# Reading mutations at a nanobody interface

The starting design is a 120-residue nanobody set against helices, strands and loops of its target, 7-cyano-7-deazaguanine reductase from Vulcanisaeta.

Target sequence: MIKSIVAKPVDRVELETGFTAICPIDGSVDNYSLRIMYRPRCSSDECTYVELSSLREFLDSFRNKAVYHEDVLNEIMNEIIEAANPSELTIILISEYKGIKYVIERKLNMPDY

Starting binder sequence: DVQLVESGGGLVQAGGSLRLSCAASGFTFSDHNMYWGRQAPGKGREWVSDIMRKGDRTYYASSVKGRFTISRDNAKNTLYLQMNNLKPEDTALYYCVKIVDDGYQFKPVWGQGTQVTVSS

The predicted pose of the binder on its target:
Amino acid sequence: MIKSIVAKPVDRVELETGFTAICPIDGSVDNYSLRIMYRPRCSSDECTYVELSSLREFLDSFRNKAVYHEDVLNEIMNEIIEAANPSELTIILISEYKGIKYVIERKLNMPDY
Amino acid sequence: DVQLVESGGGLVQAGGSLRLSCAASGFTFSDHNMYWGRQAPGKGREWVSDIMRKGDRTYYASSVKGRFTISRDNAKNTLYLQMNNLKPEDTALYYCVKIVDDGYQFKPVWGQGTQVTVSS
């Protein structure tokens, strides 16, 4: 479960990382690049952010799991929404399968306060 | 399957108070952030307030900050909005909101709404 922290405001957060999972089709290792871009949700002069250690643990939990590209993207998306309540969120997942580069993206845009 | 049923709206004079409730069903309420939104006549929908799934963090639009208080009771699957010092510009249909993944996109699901009318 991804956790959150409270800290001073910034306008935008970008996270770039990677992780692995198993292809459900043929059992091969899928190597993912992941970009997470969000506008933090703020109250007063403090904002809520994704806690990086728990994000790392969550992403590593996909190691040896057989999951489709689209399903893993949506699992990550849902966990970040519930952990940090971002006002804007874009997640881009990049992988390569048999020479085919696969880039998929999901967005959530919440109205600003 | 998600159901959000708002209640507690009504007609109130400026300066008055109302407490809105939202009964939630069809999902594990305590696992999800919850939101209040509103739509004033002739305007688009806007977010009013957010509360984290554990109830430990809350967020407010600048127009309601200090006057409205969001809360939740996870044992009762209920979301609340206490509205104090109401103003005519608070007149709107108020909605309980949840973010869902419908398999195609993450989007807000809005309840039926409860009408709040603030007279001057």

Numbering is sequential along each chain and follows no antibody scheme. Of the binder's three recognition loops, CDR1 gathers around target Glu82, CDR2 reaches target Met1, Arg41 and Asn85, and CDR3 covers a hydrophobic patch of target Met77, Ile81, Leu108 and Met110. The binder's framework rests against target Pro111 and Tyr113.

All structures here, and all verdicts on binding, are computed rather than measured.

## Variant 1: asparagine in place of Arg53, isoleucine in place of Phe106

Binder Arg53 lies against target Met1 and Glu82, while binder Phe106 spans target Asn74, Met77, Asn78, Ile81, Arg106 and Leu108. Do these mutations raise, lower or preserve predicted binding?

Result: They lower it, so the starting design stays.

Asn53 only grazes target Glu82, and Ile106 misses both target asparagines. The smaller side chains probably cover too little surface, though their effects cannot be separated.

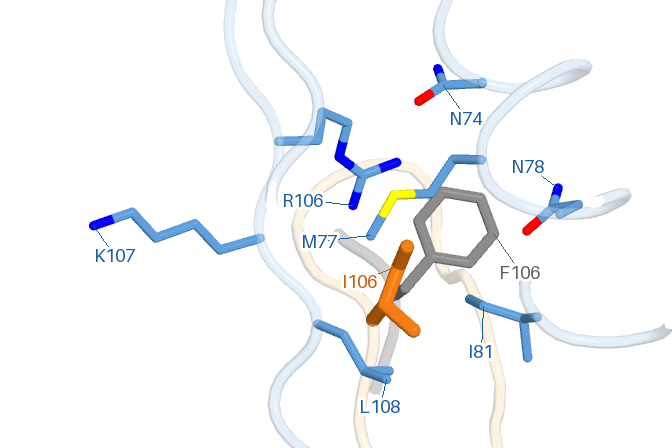
Isoleucine (orange) in place of Phe106 (gray), with target residues including Met77, Ile81 and Leu108 in blue. Dashes in these pictures mark polar contacts in a single prediction; a bond that most other predictions lack is treated as absent in the text.

## Variant 2: isoleucine in place of Arg53

Binder Arg53 offers a long, positive side chain to target Met1 and Glu82. Does isoleucine give better predicted affinity than the starting design has?

Result: No, far poorer predicted affinity.

No reliable bound arrangement emerges, so there are no new contacts to read. Losing a positive charge beside target Glu82 may contribute in this setting.

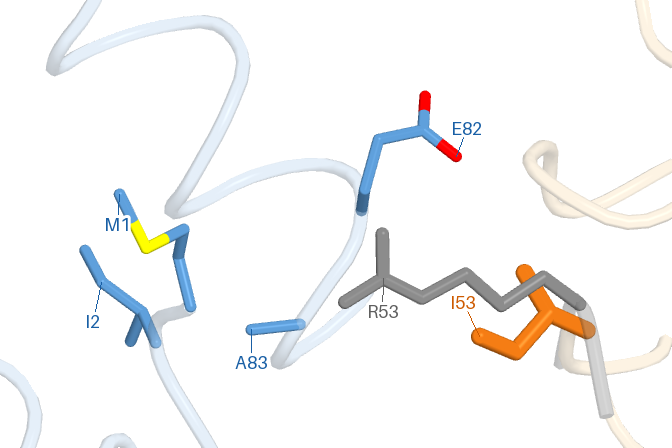
Isoleucine in place of Arg53, with target Met1 and Glu82.

## Variant 3: tyrosine in place of His32, serine in place of Phe106

Binder His32 hydrogen-bonds to target Glu82, and binder Phe106 covers the hydrophobic patch. Would this variant be preferred over the starting design?

Result: No, the starting design is predicted to bind far better.

The binder cannot be placed with confidence. Small, polar serine would plausibly leave the patch uncovered, but neither mutation is isolated here.

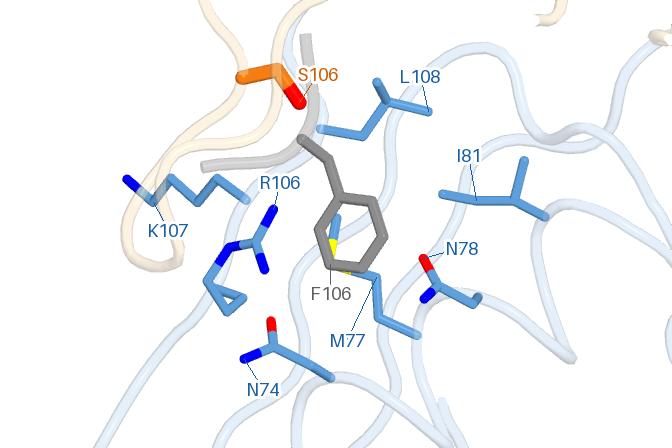
Serine in place of Phe106, with target Met77, Ile81 and Leu108.

## Variant 4: lysine in place of Arg53, tyrosine in place of Ile99

Binder Arg53 touches target Met1 and Glu82, and binder Ile99 touches target Ile81 and Met110. Is this variant predicted to be the better binder?

Result: No, it is predicted to be far worse than the starting design.

Its position on the target is uncertain. Lysine keeps the charge without arginine's broad hydrogen-bonding tip, and tyrosine adds a ring with a polar hydroxyl. Either could be responsible.

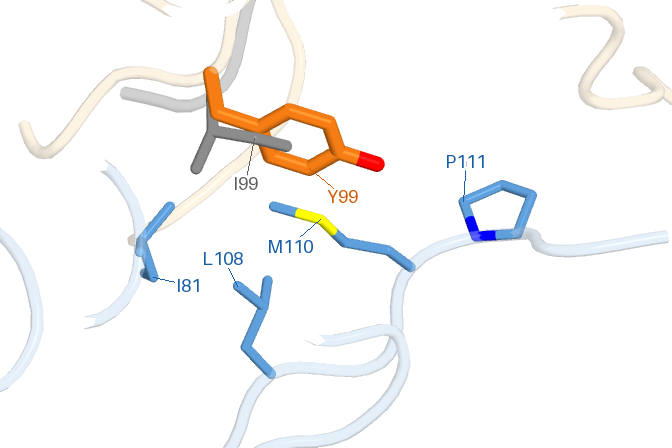
Tyrosine in place of Ile99, with target Ile81, Met110 and Pro111.

## Variant 5: phenylalanine in place of Tyr59

Binder Tyr59 lies along target Arg41, Cys42 and Ser43 and hydrogen-bonds to target Thr48. Does removing its hydroxyl reduce the binder's hold?

Result: No, the predicted hold is about the same, and the starting design stays.

Phe59 keeps the packing and loses the hydrogen bond, suggesting that the hydroxyl contributes little.

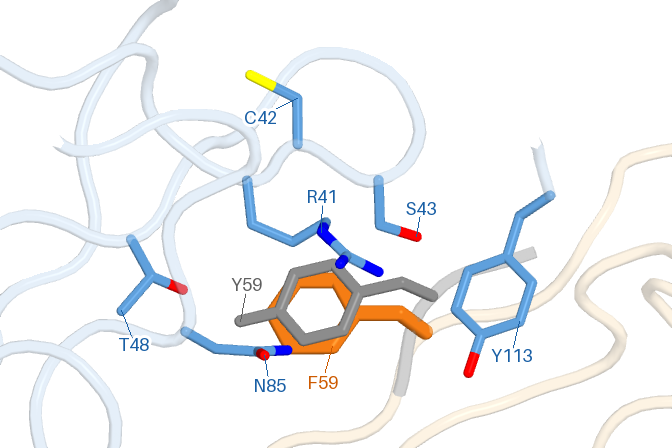
Phenylalanine in place of Tyr59, with target Arg41, Cys42, Ser43 and Thr48.

## Variant 6: isoleucine in place of Arg53, phenylalanine in place of Arg57

Binder Arg53 meets target Met1 and Glu82, while binder Arg57 meets target Val6. Does replacing both raise, lower or preserve predicted binding?

Result: It roughly preserves it, and neither mutation is kept.

Ile53 makes no lasting contact, but Phe57 spreads over target Val6, Ser43, Glu46 and Thr48. Since Ile53 alone fares far worse, the ring's wider packing appears to compensate.

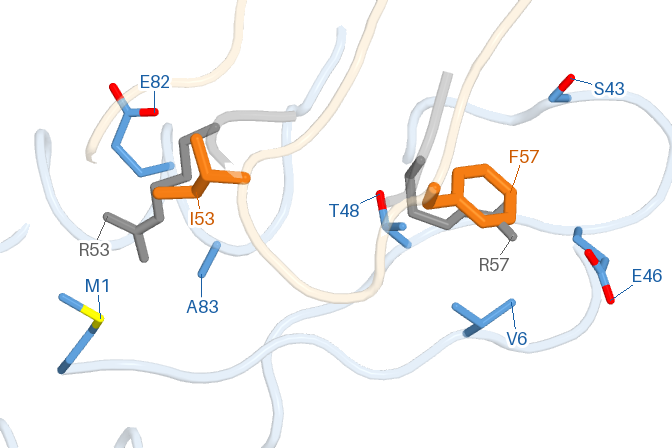
Phenylalanine in place of Arg57 and isoleucine in place of Arg53, with target Val6, Thr48 and Glu82.

## Variant 7: tyrosine in place of Arg53

Binder Arg53 reaches both target Met1 and Glu82. Does a large, neutral ring give better predicted affinity than the starting design has?

Result: No, poorer predicted affinity.

Tyr53 stays against target Glu82 but loses Met1. Bulk alone seems an incomplete substitute for arginine's reach and charge.

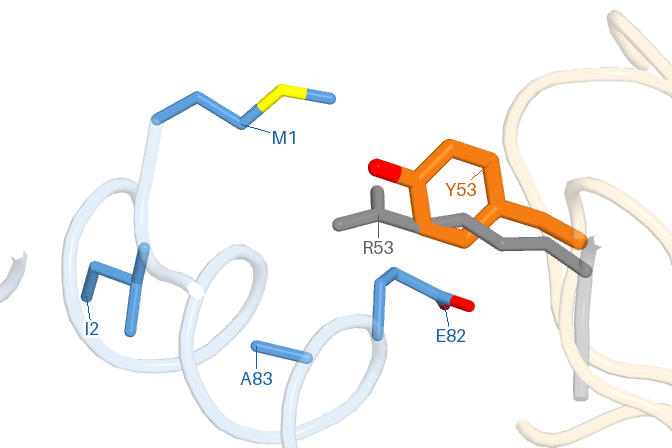
Tyrosine in place of Arg53, with target Met1 and Glu82.

## Variant 8: phenylalanine in place of Asp101

Binder Asp101 forms a salt bridge with target Arg106. Would a variant with an uncharged ring there be preferred over the starting design?

Result: Yes, it is predicted to bind better and becomes the best design so far.

Phe101 rests against target Asn74 and Arg106. Salt bridges can yield little because both charges must shed water, so packing may be worth more here.

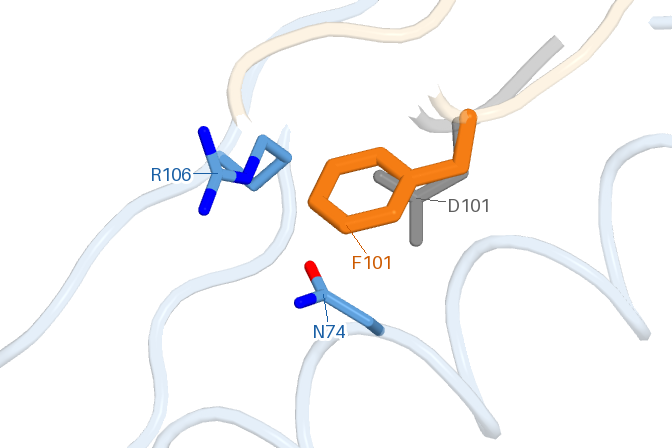
Phenylalanine in place of Asp101, with target Asn74 and Arg106.

## Variant 9: valine in place of Met52, lysine in place of Arg53

Binder Met52 touches target Ala84 and Asn85. Binder Arg53, still beside target Met1 and Glu82, now also hydrogen-bonds to the backbone of target Ile2. Is this variant predicted to beat the best design so far?

Result: No, it is predicted to be far worse.

There is no dependable complex to inspect. Both variants containing Lys53 fare badly, hinting that charge is insufficient, although each carries another mutation.

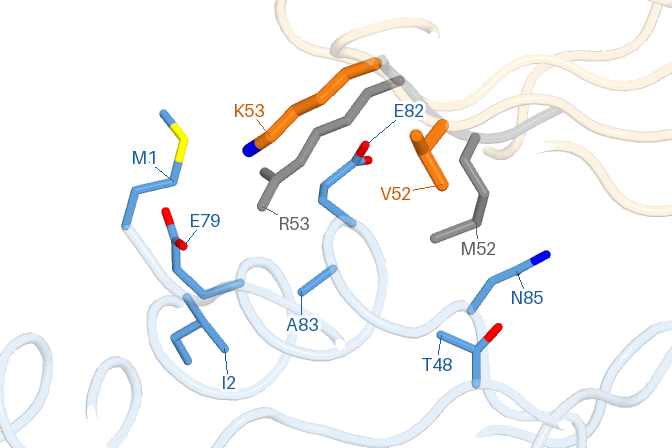
Lysine in place of Arg53 and valine in place of Met52, with target Ile2, Glu82 and Asn85.

## Variant 10: asparagine in place of Asp31, methionine in place of Phe101

Binder Asp31 only brushes target Met1 and Glu82, while binder Phe101 contacts target Asn74 and Arg106. Do these mutations loosen the binder's hold?

Result: No, the predicted hold is about equal, and the best design so far stays.

Asn31 remains peripheral. Met101 touches target Asn74 and Met77, and its backbone hydrogen-bonds to target Asn78. This position may accept different large, nonpolar side chains.

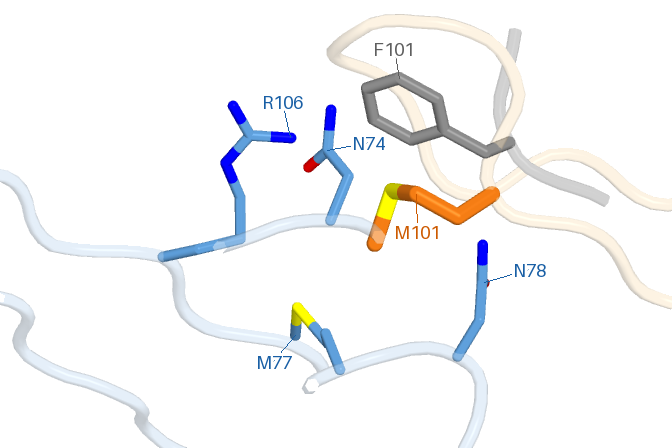
Methionine in place of Phe101, with target Asn74, Met77, Asn78 and Arg106.

## Variant 11: lysine in place of Asp31, phenylalanine in place of Ile99

In the best design so far, binder Asp31 skims target Met1 and Glu82, and binder Ile99 no longer makes a steady contact. Does this pair raise, lower or preserve predicted binding?

Result: It raises it, and both mutations are carried forward alongside Phe101.

Lys31 meets target Met1, and Phe99 settles against target Met110 and Pro111. Binder Arg53 gains a salt bridge to target Glu79, though binder Phe106 loses some packing. The gain could reflect better filling by the ring, a more suitable charge near an acidic helix, or both.

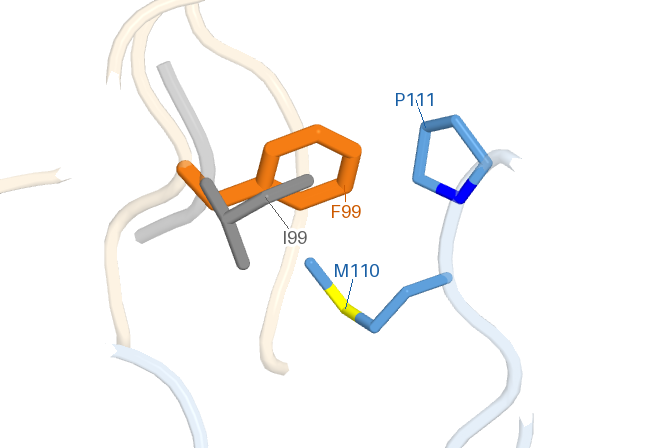
Phenylalanine in place of Ile99, with target Met110 and Pro111.

## Variant 12: tryptophan in place of Tyr35, arginine in place of Phe99

Binder Tyr35 hydrogen-bonds to target Asn85, binder Phe99 touches target Met110, and both contact target Pro111. Would this variant be preferred over the best design so far?

Result: No, that design is predicted to bind far better.

Trp35 meets target Tyr113 instead of its former partners, and Arg99 makes only glancing contacts. The lost hydrogen bond and a charge beside the hydrophobic patch are both plausible costs.

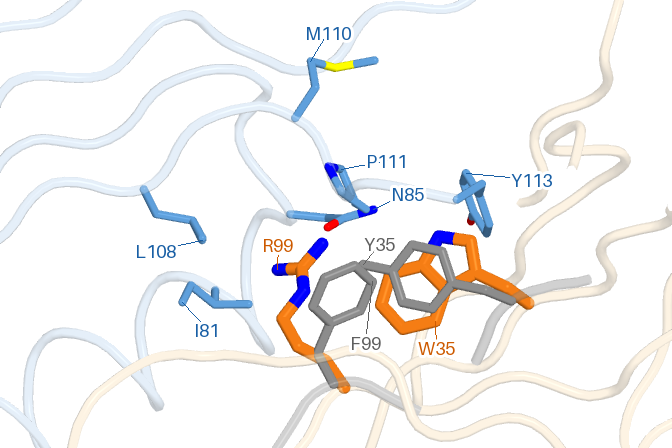
Arginine in place of Phe99 and tryptophan in place of Tyr35, with target Asn85, Met110, Pro111 and Tyr113.

## Variant 13: histidine in place of Asn33, leucine in place of Tyr35

Binder Asn33 hydrogen-bonds with target Glu82 and the backbone of target Ile81. Binder Tyr35 engages target Asn85 and Pro111. Is this variant predicted to be the better binder?

Result: No, it is predicted to be far worse than the best design so far.

His33 touches target Ile81 and Met110, and Leu35 retains target Pro111, but the hydrogen bonds to Ile81 and Asn85 from these positions disappear. Binder Asp50 also loses its salt bridge to target Arg41. New hydrogen bonds elsewhere apparently cannot make up for this disrupted network.

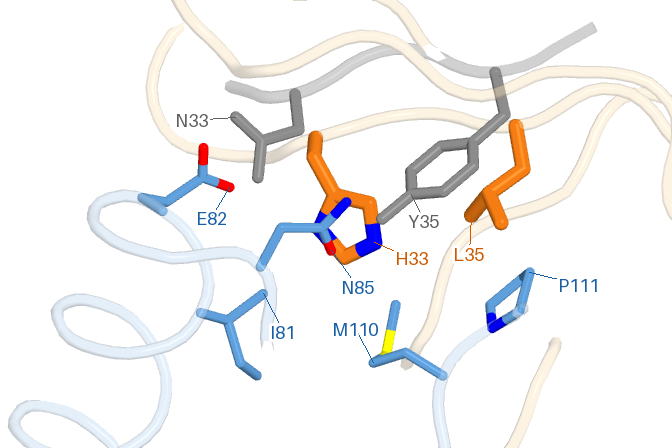
Histidine in place of Asn33 and leucine in place of Tyr35, with target Ile81, Glu82 and Asn85.

## Variant 14: threonine in place of Lys31, isoleucine in place of Arg57

Binder Lys31 touches target Met1, while binder Arg57 touches target Val6 and now hydrogen-bonds to target Thr48. Does this pair give better predicted affinity than the best design so far has?

Result: No, far poorer predicted affinity.

Thr31 scarcely reaches the target, and Ile57 keeps only target Val6. Binder His32 and Arg53 also lose hydrogen bonds to target Glu82. Shorter reach or lost charge may be responsible, at either position.

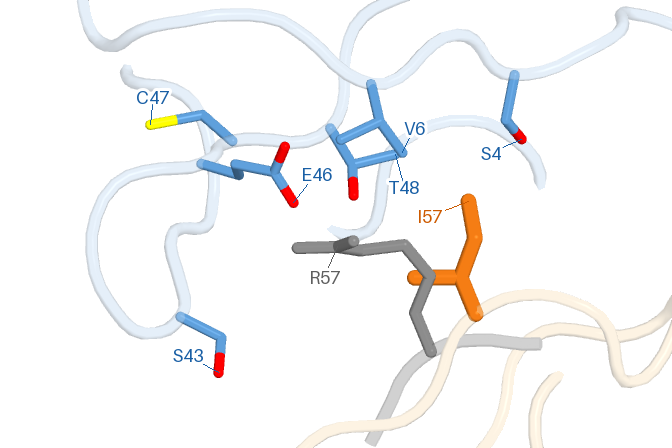
Isoleucine in place of Arg57, with target Val6, Glu46 and Thr48.

## Variant 15: tyrosine in place of His32

Binder His32 both leans on and hydrogen-bonds to target Glu82. Does tyrosine reduce the binder's hold?

Result: No, the predicted hold is essentially unaffected, and His32 stays.

Tyr32 keeps the packing without the hydrogen bond, which therefore seems dispensable. This points toward Ser106 as the problem in variant 3, though the surrounding sequence differs.

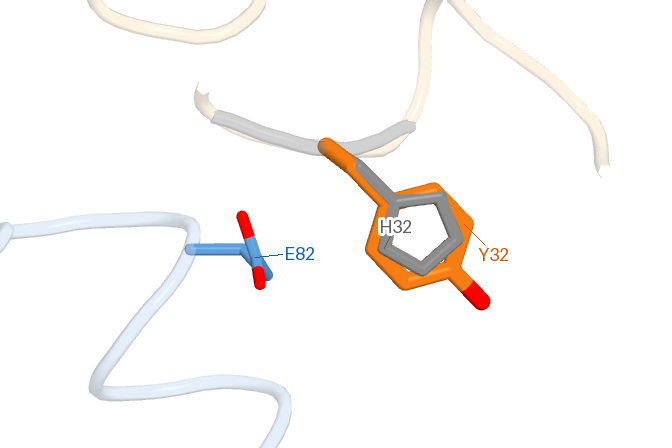
Tyrosine in place of His32, with target Glu82.

## Variant 16: tyrosine in place of Phe106, arginine in place of Lys107

Binder Phe106 now covers target Ile81, Leu108 and Met110, while binder Lys107 has no stable partner on the target. Do these mutations raise, lower or preserve predicted binding?

Result: They raise it, and both are kept.

Tyr106 retains that packing, adds target Met77 and hydrogen-bonds to target Glu82. Arg107 makes no persistent contact. The hydroxyl is thus the likelier source of the gain, although no variant isolates it.

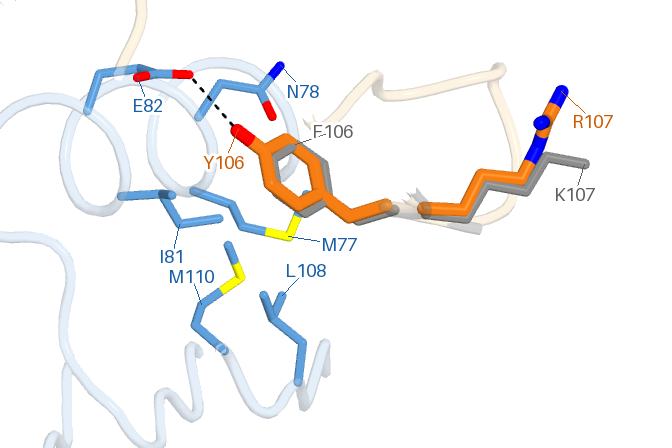
Tyrosine in place of Phe106 and arginine in place of binder Lys107, with target Met77, Ile81 and Glu82.

## The resulting design and what the target wants

The best design overall is variant 16, predicted to bind far better than the starting design, with a confidently modelled interface. It carries Lys31, Phe99, Phe101, Tyr106 and Arg107.

Final binder sequence: DVQLVESGGGLVQAGGSLRLSCAASGFTFSKHNMYWGRQAPGKGREWVSDIMRKGDRTYYASSVKGRFTISRDNAKNTLYLQMNNLKPEDTALYYCVKFVFDGYQYRPVWGQGTQVTVSS

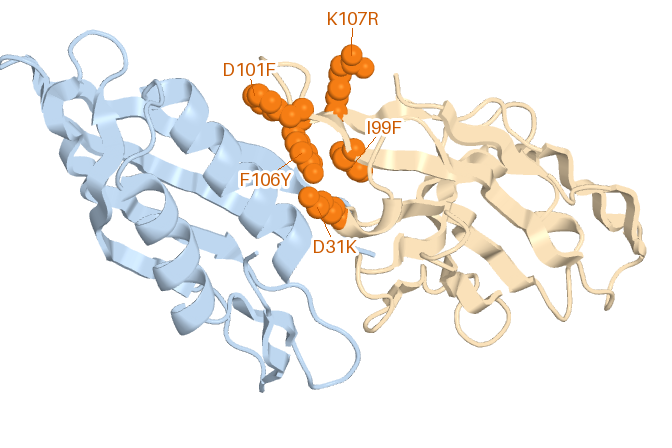
The whole final complex, with the target pale blue, the binder pale orange and the mutated side chains as orange spheres.

The predictions favor large, mostly nonpolar side chains in the binder's CDR3: phenylalanine at 99 against target Met110 and Pro111, phenylalanine or perhaps methionine at 101 beside target Asn74, and tyrosine at 106 to cover the hydrophobic patch while reaching target Glu82.

They also favor keeping the polar network that links binder Asn33, Tyr35 and Asp50 to target Ile81, Glu82, Asn85 and Arg41. Long, positive side chains suit binder positions 31, 53 and 57, especially arginine at 53 near target Glu79 and Glu82, although phenylalanine at 57 can offset its loss. The binder tolerates tyrosine at 32 and phenylalanine at 59.

The predictions argue against replacing binder Arg53 without compensation. On the less certain evidence of paired mutations, they also disfavor shrinking binder position 106, shortening 31 and 57, putting a charge at 99, and breaking the hydrogen bonds of Asn33 and Tyr35.